Interviewer: The target is a cupin domain-containing protein from Eubacteriales, possibly just one domain of it.

Its sequence: MKADLVDNYLLSNIFQKLPDASEFECEEDLLTKGPLRISRILSRGQTSQVYEQEEDEWVMLLVGEAEIAFPDEHGHSIALRSGDFIFLQAGRRHQVTRTSDPCLWLCVFFAADSE

The starting nanobody: QVQLVESGGGLVQAGGSLRLSCAVSGRTRGINAVGWFRQAPGKEREFVATIRWGDDKALYADSVKGRFTISRDTAKNMVFLQMNSLKIEDTALYYCAVIKSSRRAFMPEEDKYDYWGQGTQVTVSS

In silico complex, binder last:
Amino acid sequence: MKADLVDNYLLSNIFQKLPDASEFECEEDLLTKGPLRISRILSRGQTSQVYEQEEDEWVMLLVGEAEIAFPDEHGHSIALRSGDFIFLQAGRRHQVTRTSDPCLWLCVFFAADSE
Amino acid sequence: QVQLVESGGGLVQAGGSLRLSCAVSGRTRGINAVGWFRQAPGKEREFVATIRWGDDKALYADSVKGRFTISRDTAKNMVFLQMNSLKIEDTALYYCAVIKSSRRAFMPEEDKYDYWGQGTQVTVSS
Repeated sequence: MKADLVDNYLLSNIFQKLPDASEFECEEDLLTKGPLRISRILSRGQTSQVYEQEEDEWVMLLVGEAEIAFPDEHGHSIALRSGDFIFLQAGRRHQVTRTSDPCLWLCVFFAADSE
Repeated sequence: QVQLVESGGGLVQAGGSLRLSCAVSGRTRGINAVGWFRQAPGKEREFVATIRWGDDKALYADSVKGRFTISRDTAKNMVFLQMNSLKIEDTALYYCAVIKSSRRAFMPEEDKYDYWGQGTQVTVSS
């Protein structure tokens, strides 16, 4: 199924129609408009590799708990609960080291400044 | 801009084996995953397998589990697809593809893959 501009204005609920994420995390785009991408990610206990991404990311944890580590920052880590959000600047290496089952994320990606 | 070159395709009898290679070059920093897709004549392109770059975790389509193995050589930026117990229905053009974007979860959907190779033909005969 492909999205169109009309679908971007229809009522939707981020908690409904969640995918089966039993084997791997599932990422679903909710909106793509120019350089802006909004996604939801459902995790069920999975962890991630170390990411070094080209985009800026604002991410909020909607359901569950998670931990994010920053390997270049003395191994510093943070714990997130529902309602917590953080800005992950482009190029800032990070790793999701724990997720609850379920763990639902709202992610907003946008172009980093060229500086 | 990432360059992907597949090789290793050919004609093989059913029950046989073949190993595909994907050479990844260019701006390779930030690769999340490298996957294989295939397209048989008259069919939509379908997922085969993918490997997560940071820890080699793999995901396989149900139709190939137990028969195909994805792996990589980190020193050479090479990804391999070992295909055993080949069936006639495995006949297809095989593409490798890369996820370079900021996707945390990698998935079988082809629209998550940013760069694609030209494909290598695999033909399985009876």

Where is the site?

Designer: It spans strands and loops, mixing acidic residues such as the target's E25, E27 and E54 with Q49, Y51 and F109. Numbering runs sequentially along each chain, without an antibody scheme. All structures and binding effects here are computed, not measured.

Interviewer: Mutations go on the binder, always on the current lead. What about R29A with A105L?

Designer: R29 in CDR1 forms a salt bridge with target E52, and A105 in CDR3 touches target E25 and C26. The pair underperforms in silico. Leucine also reaches E27 and I41, but that may not repay the lost bridge.

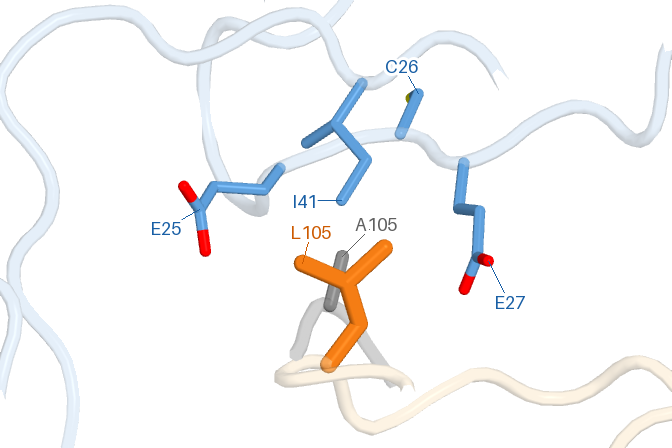
A105L near target E25, C26, E27 and I41, with the old side chain gray, the new orange and target residues blue. Each close-up shows one of several predicted models, with close polar atoms joined by dashes; the discussion ignores those that don't recur across predictions.

Interviewer: G54S and F106I?

Designer: G54 in CDR2 makes a backbone hydrogen bond to target Q49, while F106 in CDR3 grazes target F24 and E25. In silico, this underperforms. Isoleucine meets F24, but positions 54 and 32 lose their backbone bonds to Q49, a plausible cost.

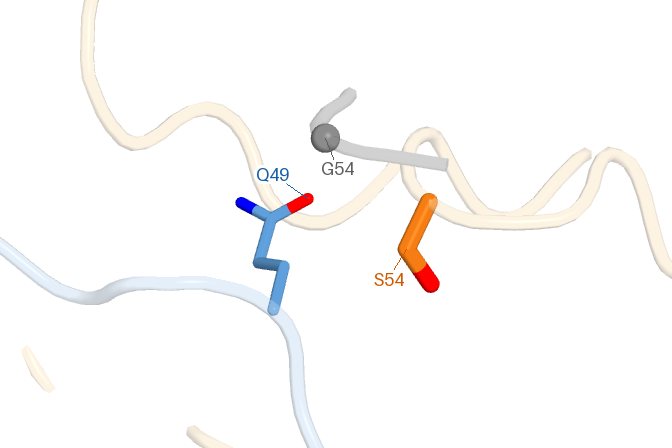
G54S beside target Q49.

Interviewer: N32Y with S102N?

Designer: N32 in CDR1 hydrogen-bonds to target Q49 and touches Y51. S102 in CDR3 bonds to target E55 and lies against Q53 and F109. The variant underperforms badly in silico. With no reliable placement on the target, contacts cannot explain why.

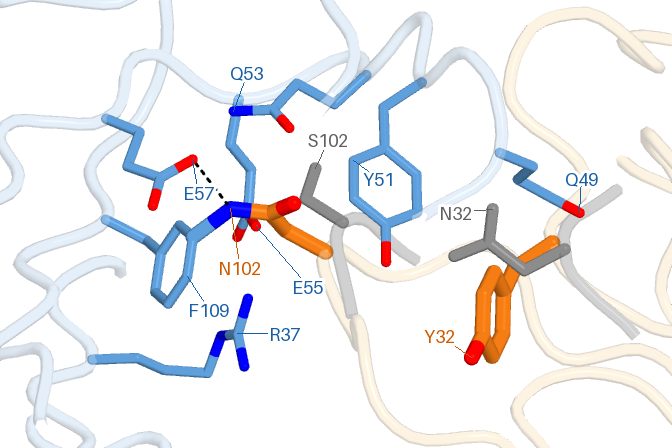
S102N and N32Y near target R37, Q49, Y51, Q53, E55 and F109.

Interviewer: And N32S with S101R?

Designer: N32 has those same contacts, and S101 in CDR3 has no stable partner. This round outperforms in silico and becomes the current lead. S32 only brushes target Q49, but R101 bridges to target E55, perhaps outweighing its closeness to the positive R37.

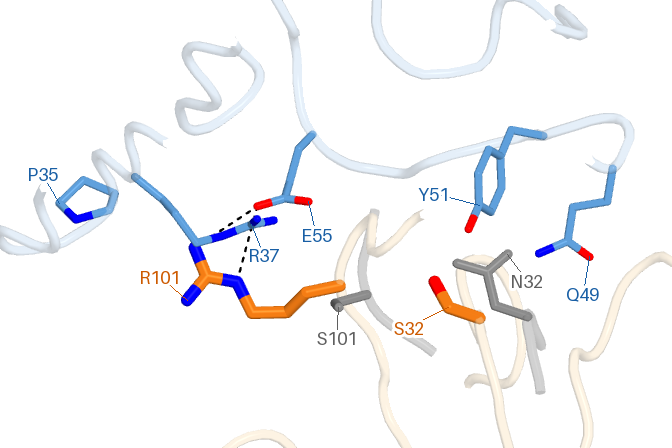
S101R and N32S near target R37, Q49, Y51 and E55.

Interviewer: What does G54S do alongside K112N?

Designer: G54 bonds to target Q49, and K112 in CDR3 skims target D29. Together they underperform sharply in silico. No dependable complex emerges, so the cause is unclear.

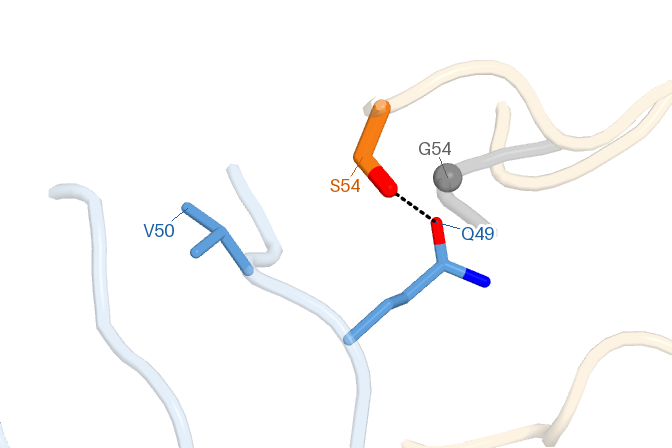
G54S near target Q49 and V50.

Interviewer: G30A and S102D?

Designer: G30 in CDR1 grazes target E52 and E54, while S102 now bonds to target R37, Q53 and E55. The result underperforms in silico. Alanine touches E54, and aspartate sits near the equally negative E55, which probably repels it.

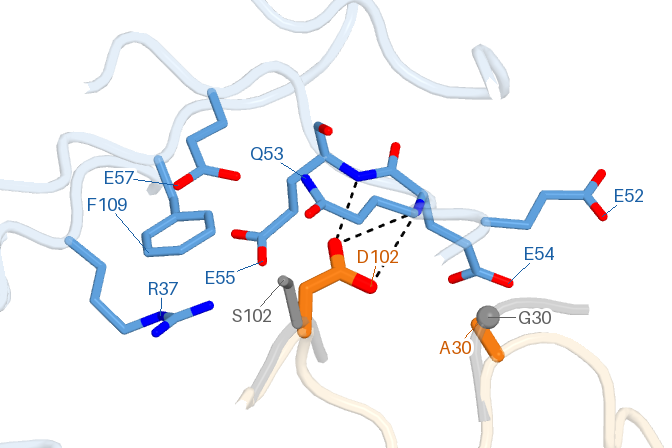
S102D and G30A near target R37, E54, E55 and E57.

Interviewer: D55E with L59F, both in CDR2?

Designer: D55 rests on target Q49, and L59 on target F24. These underperform in silico. The larger side chains keep their partners, but the binder shifts and S102 loses hydrogen bonds, which may be the cost.

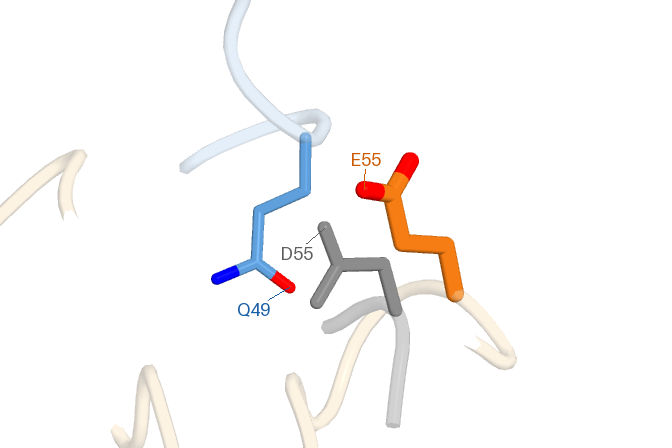
D55E beside target Q49.

Interviewer: K100N and R104K, in CDR3?

Designer: K100 bridges to target E54. R104 bridges to target E25, bonds to S43 and E27, and lies against I41, Y51 and W105. In silico, the pair underperforms. K104 finds target E57, but the E54 and E25 bridges disappear, probably a poor exchange.

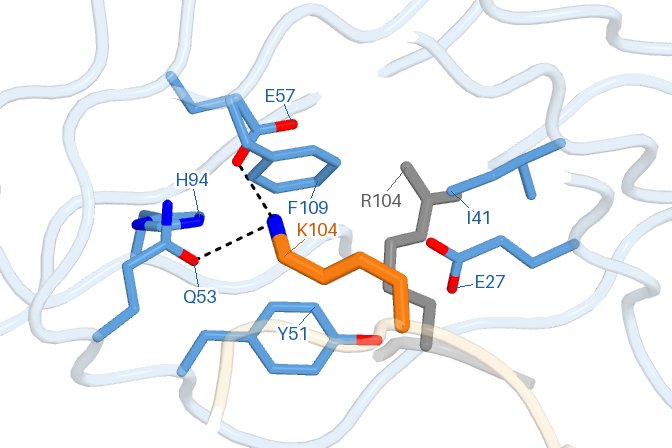
R104K near target E27, I41, Y51, E57 and H94.

Interviewer: G30L with S32A?

Designer: G30 lightly touches target E52 and E54, as S32 does Q49. The combination underperforms in silico. Leucine settles against both glutamates, alanine has no lasting contact, and S102 loses hydrogen bonds. Hydrophobic groups may suit this polar edge poorly.

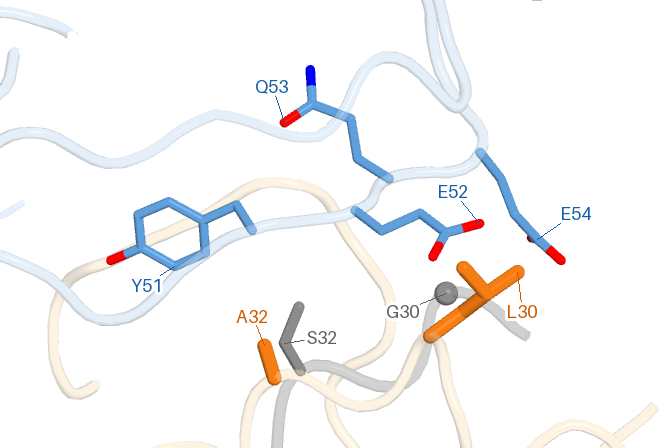
G30L and S32A near target Y51, E52, Q53 and E54.

Interviewer: R52Y and A105P?

Designer: R52 in CDR2 leans on target Q49. A105 touches target C26 and bonds through its backbone to E27. This underperforms by a wide margin in silico. Tyrosine keeps Q49, but proline loses contact and the binder moves. Proline's missing backbone NH may contribute.

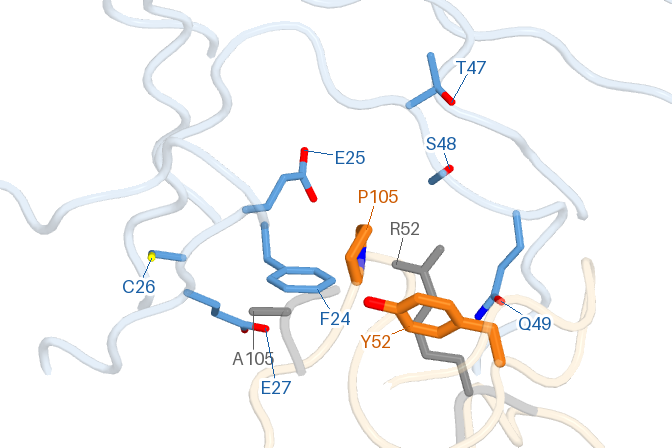
A105P and R52Y near target C26, E27 and Q49.

Interviewer: What about A105L with R29K?

Designer: A105 has the same partners, and R29 now rests on target E54. The design underperforms in silico. Lysine bridges to target E52, but leucine loses C26 and the E27 backbone bond as the binder shifts. Position 105 may need to stay small.

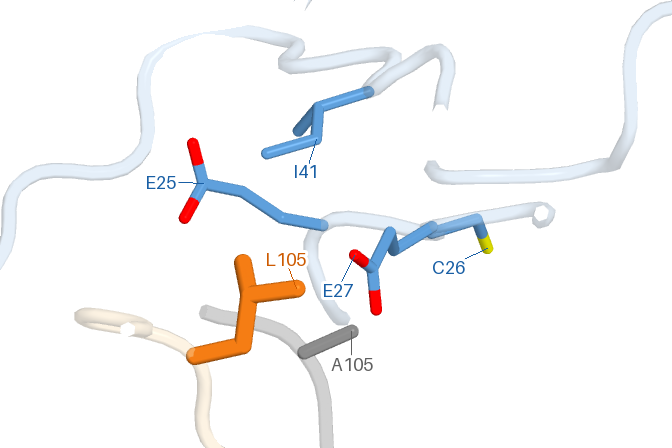
A105L near target E25, C26, E27 and I41.

Interviewer: G30S with S102R?

Designer: G30 skims target E52 and E54, while S102 bonds to target R37, Q53 and E55. In silico, this outperforms the current lead and replaces it. S30 hydrogen-bonds to E54. R102 keeps the backbone bonds, lies along target Y51 and F109, and bridges to E57. Both plausibly complement the acidic surface.

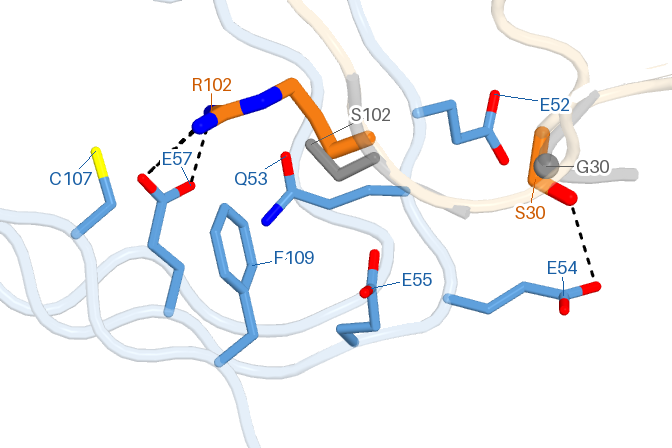
S102R and G30S near target E54, E55, E57 and F109.

Interviewer: R52K and G54Q?

Designer: R52 now only brushes target T47, S48 and Q49, and G54 has its backbone bond to Q49. The pair outperforms in silico, so both carry forward. Both new side chains rest on Q49, the bond survives, and R102 gains a bridge to target E27. A closer fit may explain it.

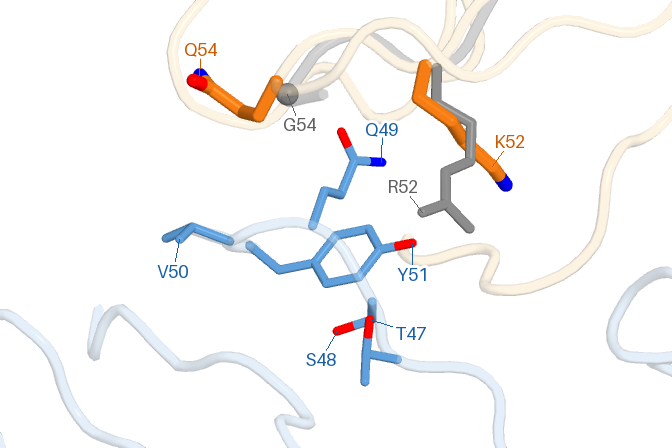
G54Q and R52K near target T47, S48 and Q49.

Interviewer: S30V with R102E?

Designer: S30 bonds to target E54, and R102 bridges to target E27 and E57. The variant underperforms heavily in silico. Its placement is too uncertain to read, though a negative charge among glutamates is a likely liability.

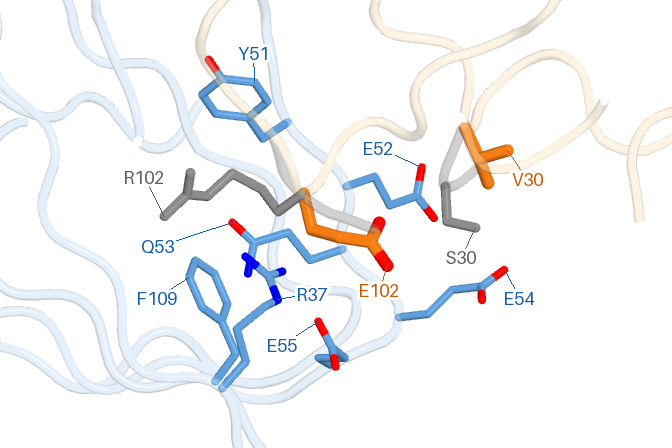
R102E and S30V near target R37, Y51, E54 and E55.

Interviewer: R102N and D111P?

Designer: R102 holds those bridges, while D111 in CDR3 has no regular target contact. This underperforms in silico. Proline makes none either. Asparagine still touches target Y51, Q53 and F109 but loses the bridges, suggesting that charge matters.

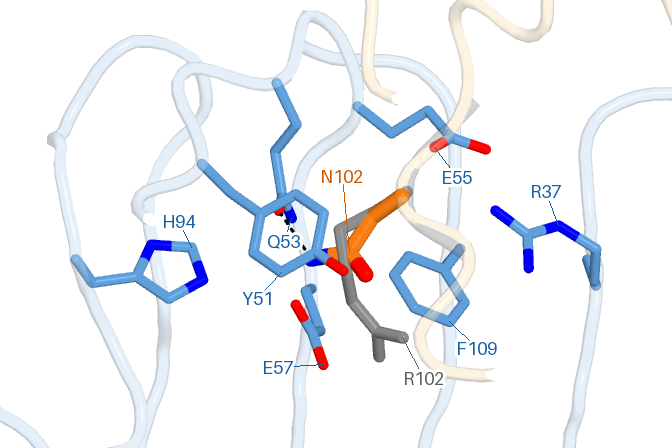
R102N near target Y51, Q53, E57 and F109.

Interviewer: S30I with Q54N?

Designer: S30 touches target Q53 and bonds to E54, and binder Q54 holds target Q49. In silico, they underperform severely. Asparagine keeps Q49 and adds a bond to target V50's backbone. Isoleucine touches E54 without bonding, and R102 loses its bond to target R37, so those losses are the likelier cause.

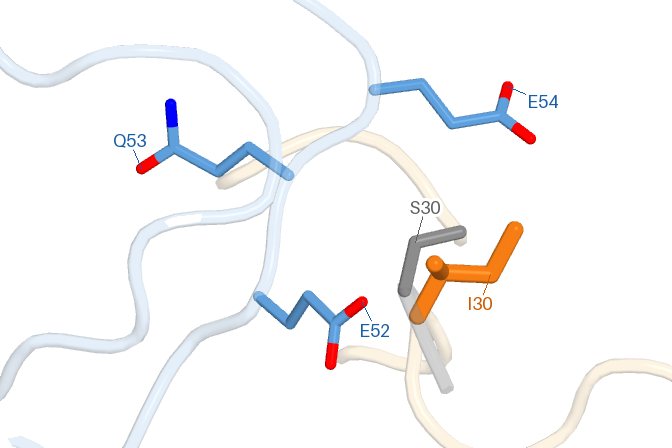
S30I near target E52, Q53 and E54.

Interviewer: S32N and F106L?

Designer: S32 now makes a backbone bond to target Q49, and F106 rests on target F24. This round underperforms greatly in silico. Leucine keeps F24, but asparagine merely grazes target Y51, and R102 loses its E27 bridge. The starting asparagine may no longer fit its altered surroundings.

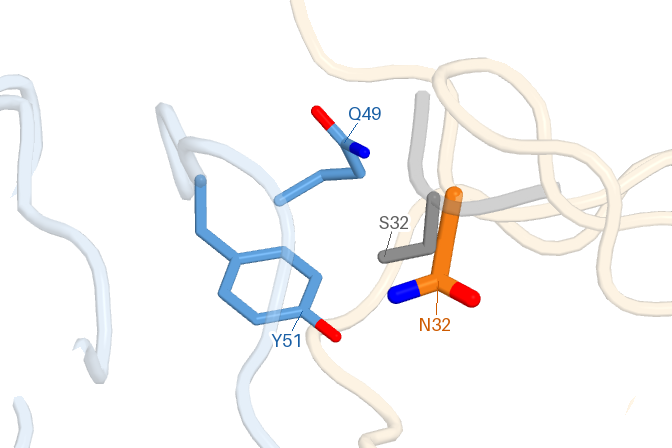
S32N near target Q49 and Y51.

Interviewer: K52Y with R102S?

Designer: K52 leans on target Q49, and R102 bridges to target E27 and E57. The pair underperforms steeply in silico. Tyrosine keeps Q49, while serine hardly reaches E27 or Y51. Losing arginine's reach and charge probably hurts, though tyrosine may contribute.

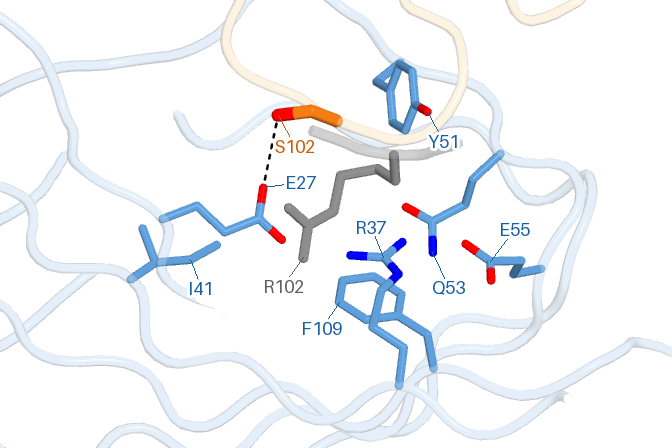
R102S near target E27, R37, Y51 and F109.

Interviewer: Which design comes out best?

Designer: The one carrying G30S, N32S, R52K, G54Q, S101R and S102R. It far outperforms the start in silico, with a confidently predicted interface.

Its sequence: QVQLVESGGGLVQAGGSLRLSCAVSGRTRSISAVGWFRQAPGKEREFVATIKWQDDKALYADSVKGRFTISRDTAKNMVFLQMNSLKIEDTALYYCAVIKRRRRAFMPEEDKYDYWGQGTQVTVSS

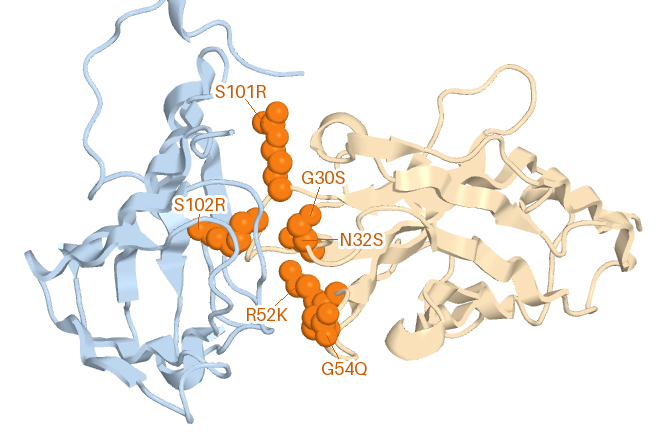
The final complex, with the target pale blue, the binder pale orange and changed side chains as orange spheres.

Interviewer: What does this target want from a binder?

Designer: The predictions favor a positive CDR3, though paired mutations leave individual credit uncertain. Binder K100 meets target E54, R102 meets E27 and E57, R103 meets E27 and D29, and R104 meets E25, with R101 against E55. Arginine's long side chain also lies well along hydrophobic residues, such as target Y51 and F109 for R102, and I41 and W105 for R104.

On the binder, they also favor small polar serines at 30 and 32, lysine at 52 and glutamine at 54 around target Q49, and alanine at 105 with its backbone free to bond to target E27. They argue against acidic or short residues at 102, hydrophobic ones at 30, tyrosine at 32 or 52, and leucine or proline at 105.